Q: The target is an SMI1/KNR4 family protein from Pseudomonadota.

Target sequence: MTIQGLVNVLTPPGSPFESGHGKRWPKFEGEIAFPADYIEFINVYGSGRIADFVVIFNPFSNDEGTNFFEQFKQVLEDFRFLEASGGCYNYVVYPEAEGLIPVGVTDNGDYLFWVFDADINSDEWLTAMVSARSPEAEYFNCGLGRLLESVLSGEVKAKSLPDCFPGLIDFEPL

Starting nanobody binder, numbered sequentially: QVQLQESGGGLVQPGGSLRLSCAASGTIISTTLMGWYRQAPGKERELVASILSSGITRYAESVEGRFTISRDNVKNTLYLQMNSLKPEDTAMYYCRDKRKDSWGQGTQVTVSS

Predicted complex (target, then binder):
């Protein structure tokens, strides 16, 4: 299990809501497999709230606010609109090289992203976070499962997360 | 126009070292994604190493621990330090600005026993 470190820190629910387990996984943009750690995360945890603060988008969710494809479309459209309106950002979005792909959100409107690279397998994509009020991205040298494990255990302090994060380390199914 | 000029290639014995340079103009390498690629005869071009604008580096598994990508933002120059060279590292090496999708002309590295 590529997310065993996360499982050790964040207890999976007994009855995952909208689990991907046993389902036929779609390809991202028709041709790209989702990262293996993300697939495992959605299969094991389903849709829910991490530490009552973070939601990871789920391709199998029936809620637009948590559905991966709905949020992918909305977040990229919002960014492109802001950029076209004169916004000054030090990052770009998919499909540009190392463009950001939204994969999660906090209650404060901060986003978690994959860093897209067409020349590598999606299992090797890195991650980033962008605070709602910041034009700058914070990049992490790890995948999503390792990022979640690291911020929950306190090994990594992300700028976009409040100093009190995490309070209670739990997963509450939506 | 982005222009990328590689240098530093050559013939070296196994176990030797080389340092490749890529002088860039028409782009500011600290604001974009830069990469080194290589292509051996009869093979597809492959990513060797990359460096994000943030300074985070990535390496192909075959070169990790032996190669180091770096940049000098004042000289606007990208580097690849290649240590413990093997015959399998023999290839044409290319510098690339991945955001602008611009390539250098390449520099040949030959590792021969």
């Amino acid at each position: 299990m590529t997310i065993q470190g996360l499982v050790n820190v964040l207890t999976p629910p007994g009855s995952p809501f909208e689990s991907g387990h046993g389902k036929r996984w779609p390809k991202f943009e028709g041709e790209i497999a989702f990262p293996a750690d993300y697939i495992e995360f959605i299969n094991v945890y389903g849709s829910g709230r991490i530490a009552d603060f973070v939601v990871i988008f789920n391709p199998f969710s029936n809620d637009e606010g948590t559905n991966f494809f709905e949020q992918f479309k909305q977040v990229l459209e919002d960014f492109r609109f802001l950029e076209a309106s004169g916004g000054c950002y030090n990052y770009v979005v998919y499909p540009e090289a190392e463009g950001l792909i939204p994969v999660g959100v906090t209650d404060n409107g901060d986003y978690l992203f994959w860093v897209f690279d067409a020349d590598i397998n999606s299992d090797e994509w890195l991650t980033a976070m962008v605070s709602a009020r910041s034009p700058e991205a914070e990049y992490f040298n790890c995948g999503l499962g390792r990022l979640l494990e690291s911020v929950l255990s306190g090994e990594v302090k992300a700028k976009s997360l409040p100093d009190c994060f995490p309070g209670l380390i739990d997963f509450e199914p939506l | 126009q982005v222009q990328l000029q590689e240098s530093g290639g050559g013939l070296v014995q196994p176990g030797g070292s080389l340092r490749l340079s890529c002088a860039a103009s028409g782009t500011i390498i600290s604001t974009t994604l830069m990469g080194w690629y290589r292509q051996a005869p009869g093979k597809e071009r492959e990513l060797v190493a990359s460096i994000l604008s943030s300074g985070i580096t990535r390496y192909a598994e075959s070169v990790e621990g032996r190669f180091t990508i770096s940049r000098d933002n004042v000289k606007n120059t990208l580097y690849l330090q290649m240590n413990s060279l093997k015959p399998e590292d023999t290839a044409m090496y290319y510098c690339r600005d991945k955001r602008k999708d611009s390539w250098g002309q390449g520099t040949q590295v030959t590792v021969s026993s």

A: Every structure and outcome here reflects how a prediction model sees the interface, and none comes from a lab measurement.

Q: What does K98Y do in the binder's CDR3?

A: It is inferior to the starting design by the score. A flexible, positively charged side chain becomes a neutral aromatic one, but neither design is placed reliably on the target, so contacts cannot explain the difference. The start remains the running best.

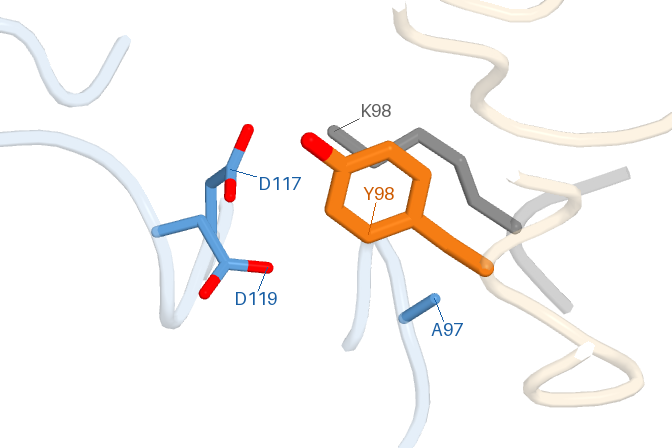
Binder mutation K98Y is shown with target A97, D117 and D119, with the old side chain gray, the new one orange and target residues blue. Each close-up shows one of several predicted models, with close polar atoms joined by dashes; the text goes by what most predictions agree on, which may be fewer bonds.

Q: How about L33F/K98G, in CDR1 and CDR3?

A: By the score, this variant is also inferior, and it is dropped. It adds a ring at position 33 and removes the side chain at 98. The binding arrangement stays uncertain, and the two effects cannot be separated.

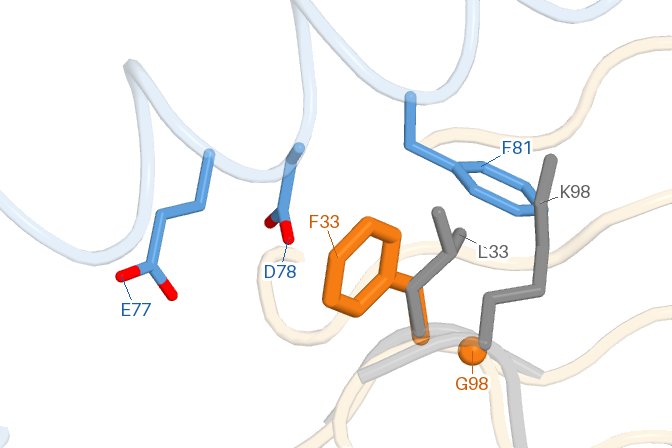
L33F/K98G is shown with target E77, D78 and F81, with the old binder laid onto the new pose.

Q: And I56H, in CDR2?

A: The score rates it inferior to the start, which stays in place. Histidine puts a polar ring where a branched hydrophobic side chain was, but there is no dependable model of either complex to show why that matters.

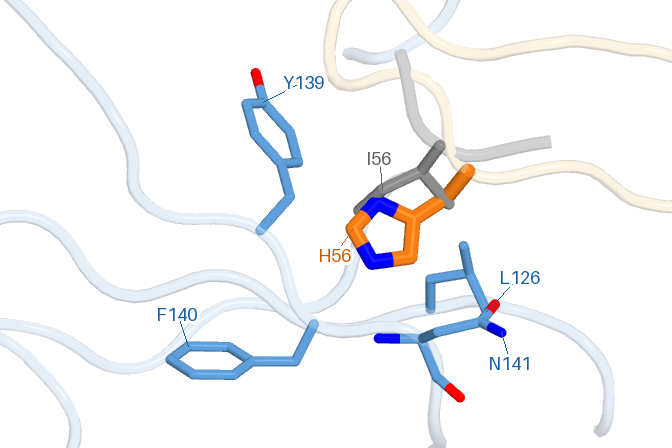
I56H appears with target L126, Y139, F140 and N141.

Q: What comes of L52E/R99V?

A: The pair is inferior by the score and is not kept. Adding an acid in CDR2 and removing an arginine from CDR3 both make the binder more negative. With its placement still unresolved, no particular contact can be blamed.

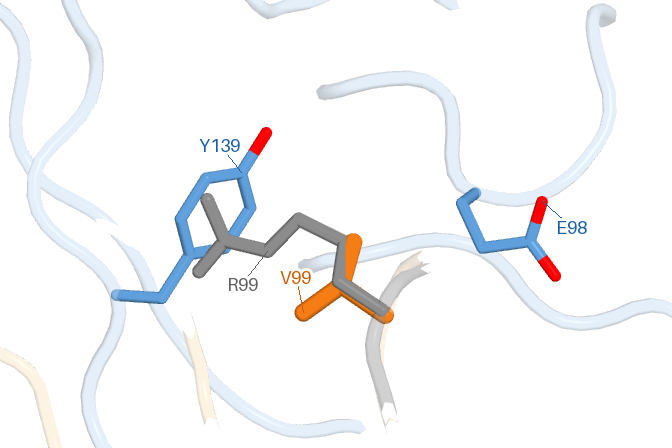
R99V is shown with target E98 and Y139, with the old binder overlaid on the new pose.

Q: What about L33F/S54P?

A: This variant is superior by the score and becomes the running best. The binder now has a well-defined position, with F33 in CDR1 lying against target A97, E98 and D117, and P54 in CDR2 against target Y139.

Phenylalanine offers a broader surface than leucine, while proline restricts a loop and often sits well against an aromatic ring. Either could help, but neither is tested alone, and L33F did not settle the complex when paired with K98G.

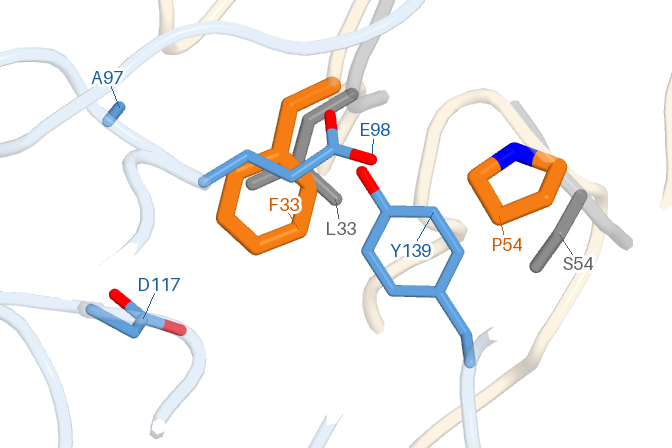
L33F/S54P is drawn with target A97, E98, D117 and Y139.

Q: From there, how does F33S/I56V fare?

A: It is far inferior by the score, so F33 and I56 stay. In the running best, F33 covers target A97, E98 and D117, and I56 rests against target L126, Y139 and N141. With both side chains shortened, the binder loses its reliable placement. Lost hydrophobic surface is a likely cause, though each mutation's share is unknown.

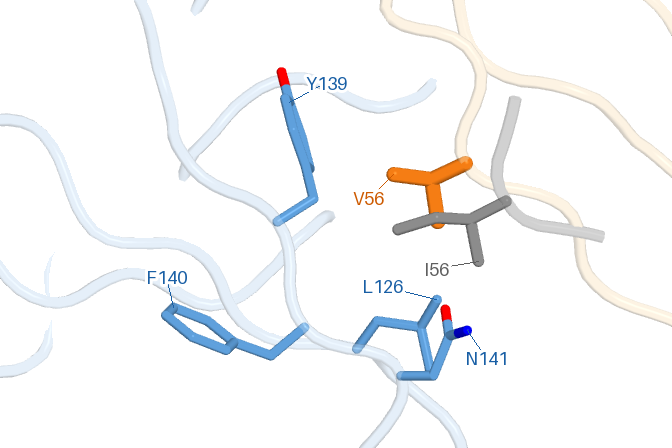
I56V is shown with target L126, Y139, F140 and N141.

Q: What happens with L52T alone?

A: The score marks it as far inferior, and leucine is retained. L52 in CDR2 leans on target E98, a strand residue, whereas the threonine variant has no trustworthy binding arrangement. This single mutation suggests that a short, polar, beta-branched side chain cannot supply the packing needed here.

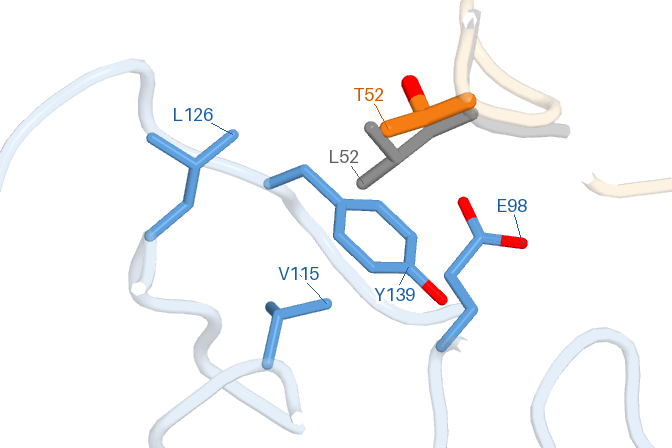
L52T appears with target E98, V115, L126 and Y139.

Q: And R99F, in CDR3?

A: That one is inferior by the score, so R99 stays. Arginine lies along target V92 and A97 and forms a salt bridge with target E98, while phenylalanine keeps only the V92 contact. Binder L52 picks up a contact with target Y139, but this apparently does not make up for a side chain that provides both packing and charge pairing.

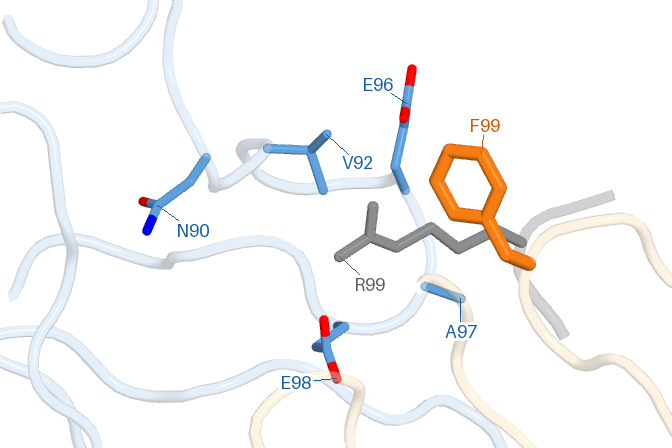
R99F is drawn with target N90, V92, E96, A97 and E98.

Q: What does R58Y do in CDR2?

A: It comes out superior by the score and is carried forward. R58 forms a salt bridge with target E124, hydrogen bonds to that helix residue's backbone and touches target L126. Tyrosine gives these up to lie against target I120 and E124. A ring covering nonpolar surface may be worth more here than a charge pair that has to compete with water.

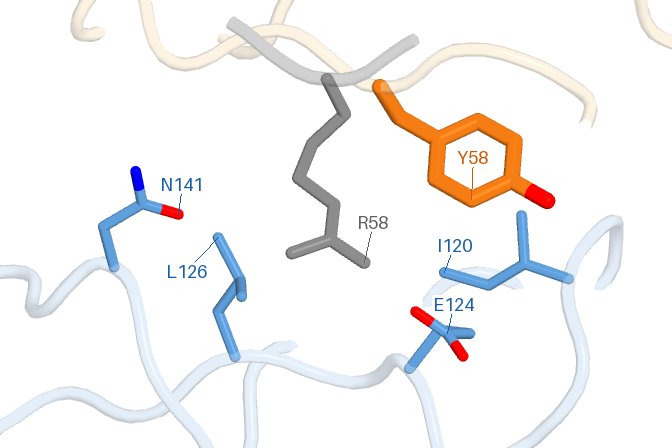
R58Y is shown with target I120, E124, L126 and N141.

Q: How about S50D/I56T, both in CDR2?

A: By the score the pair is far inferior, and it is discarded. S50 only grazes target D117, and aspartate puts a second negative charge close to it. T56 keeps the contact with target N141 but loses isoleucine's contacts with L126 and Y139, although binder L52 now reaches Y139. Repulsion and lost packing are both plausible causes, and this variant does not distinguish them.

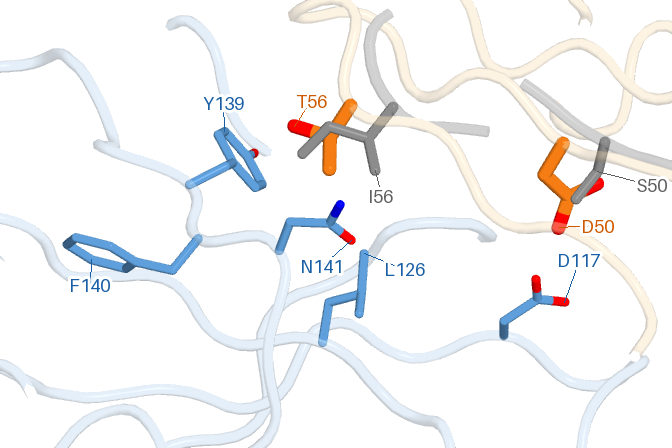
S50D/I56T appears with target D117, L126, Y139, F140 and N141.

Q: What is the result of F33Y?

A: Tyrosine is inferior to phenylalanine by the score, so F33 remains. The ring still meets target A97, E98 and D117 and adds a hydrogen bond to D117, while the binder's framework L47 gains a contact with target I120. These gains do not explain the result. One possibility is that taking the hydroxyl out of water costs more than its new bond returns.

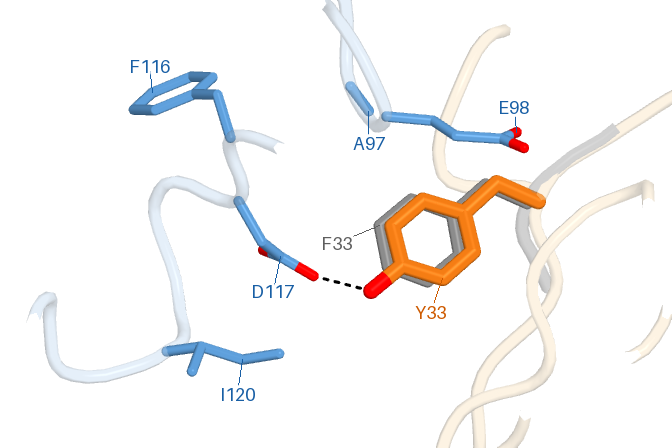
F33Y is drawn with target A97, E98, F116, D117 and I120.

Q: And Y58W?

A: Superior by the score, it becomes the running best. Tryptophan keeps tyrosine's packing against target I120 and E124 and adds a hydrogen bond to E124. A broad ring with an NH donor seems to suit this mixed patch, combining nonpolar coverage with a polar link to the glutamate that arginine once engaged.

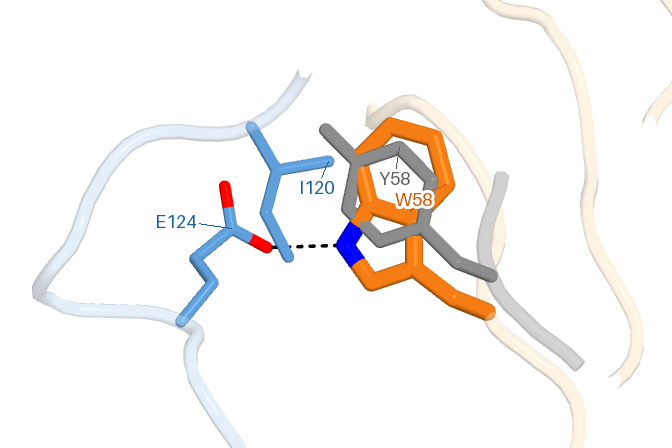
Y58W is shown with target I120 and E124.

Q: How does T32Y/F33L, in CDR1, compare?

A: It is far inferior by the score, and neither mutation is kept. T32 only brushes target E98, while F33 sits against target A97, E98 and D117. After the change, the model can no longer place the binder with confidence. That echoes F33S/I56V and fits a need for the ring at 33, but the bulky new tyrosine at 32 could also be responsible.

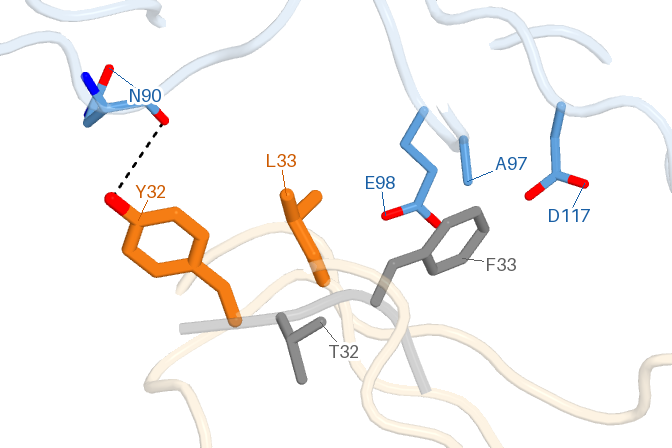
T32Y/F33L appears with target N90, A97, E98 and D117.

Q: What about S50L/S53R, in CDR2?

A: The score puts this variant down as far inferior, so both serines stay. S50 makes only glancing contact with target D117, but S53 hydrogen bonds to target E98 through both backbone and side chain. With the larger residues, no dependable complex emerges. Arginine might seem a natural partner for glutamate, yet it could disrupt those close bonds, or leucine could crowd target D117.

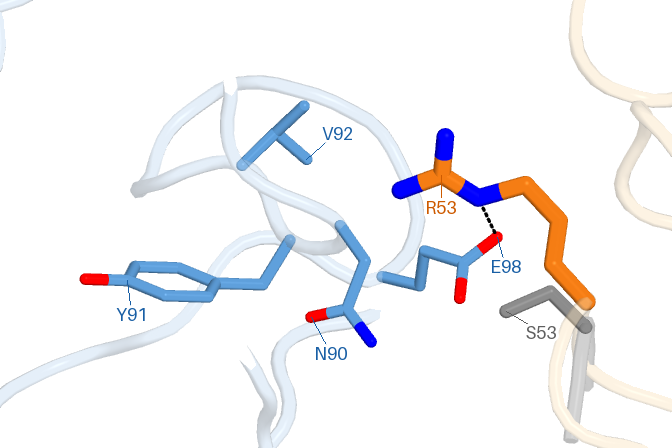
S53R is drawn with target N90, Y91, V92 and E98.

Q: What does L52Y give?

A: It gives a design that is superior by the score and takes over as running best. Tyrosine preserves leucine's contacts with target E98 and V115 and extends to target L126. Binder K98 loses a salt bridge with target D119, but the wider packing appears to outweigh that. A benefit from reach at position 52 also fits the poor showing of threonine.

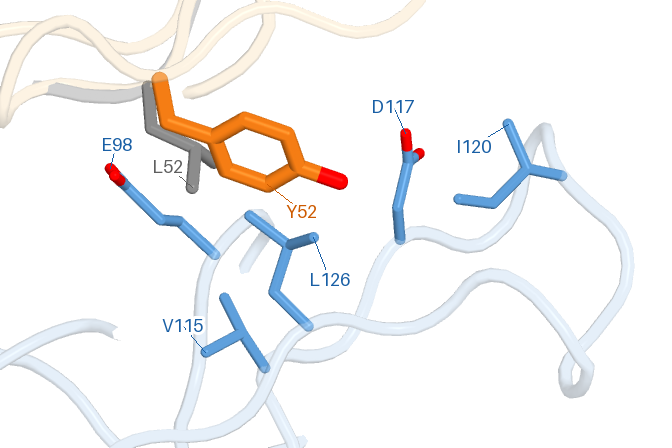
L52Y is shown with target E98, V115, D117, I120 and L126.

Q: And T31E/T57P, in CDR1 and CDR2?

A: Together they are superior by the score, and both are carried forward. Position 31 has no persistent target contact before or after, and proline gives up the faint contact of T57 with target N141. The contacts therefore do not explain the gain. Proline might steady the backbone between binder I56 and W58, but that is conjecture, and neither mutation can take the credit alone.

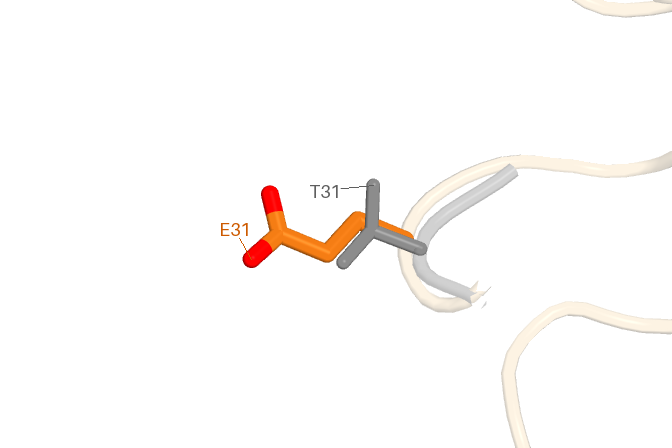
T31E is shown with no target residue close enough to be drawn.

Q: How does Y52N/R96H turn out?

A: It is far inferior by the score, leaving the running best unchanged. N52 still touches target E98 but loses tyrosine's contacts with V115 and L126. In CDR3, R96 forms a salt bridge with target D119, whereas the shorter, mostly neutral histidine makes no lasting contact. Binder K98 regains its bridge to D119, which seems too little to compensate. Either loss, or both, could account for the drop.

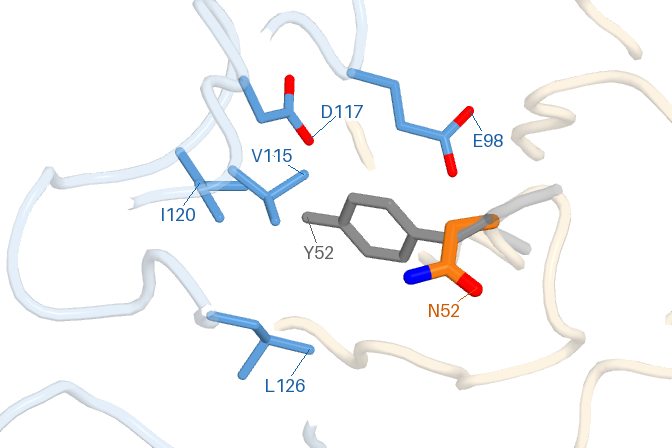
Y52N appears with target E98, V115, D117, I120 and L126.

Q: Which design is best overall?

A: It is the one carrying T31E/L33F/L52Y/S54P/T57P/R58W. It is far superior to the start by the score, and its interface is confidently predicted.

Its sequence is: QVQLQESGGGLVQPGGSLRLSCAASGTIISETFMGWYRQAPGKERELVASIYSPGIPWYAESVEGRFTISRDNVKNTLYLQMNSLKPEDTAMYYCRDKRKDSWGQGTQVTVSS

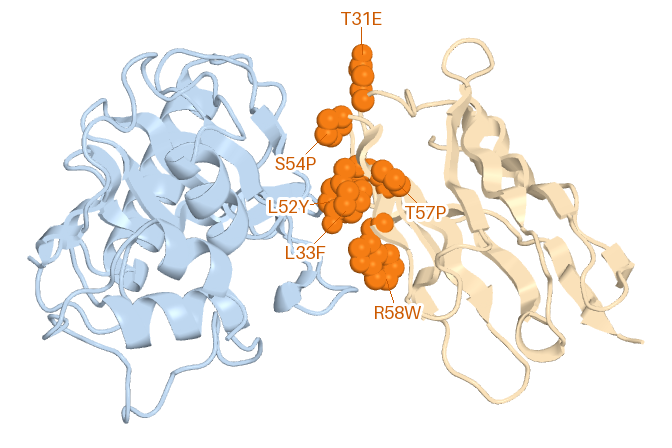
The whole final complex is shown with the target pale blue, the binder pale orange and the side chains that differ from the start as orange spheres.

Q: What does this target want from a binder?

A: The predictions favor aromatic and hydrophobic packing from CDR1 and CDR2. Binder position 33 does best with phenylalanine against target A97, E98 and D117. Position 52 prefers a large ring that spans target E98, V115 and L126, and position 58 prefers tryptophan, which covers target I120 and hydrogen bonds to E124. Binder P54 and I56 add nonpolar contact around target Y139, with I56 also reaching L126 and N141.

Around that packing, the favored design gives the target's acids polar partners. Binder S53 hydrogen bonds to target E98, and R99 forms a salt bridge with it. Binder K98 pairs with target D117, and R96 pairs with target D119, which also receives a hydrogen bond from framework Y37 and packing from Y37 and L47.

The predictions argue against a short polar residue at binder position 52, a hydroxyl on the ring at 33, and phenylalanine in place of R99. On the less certain evidence of paired mutations, they also discourage shrinking 33 or 56, placing an acid at 50 beside target D117, enlarging the serines at 50 and 53, and giving up R96.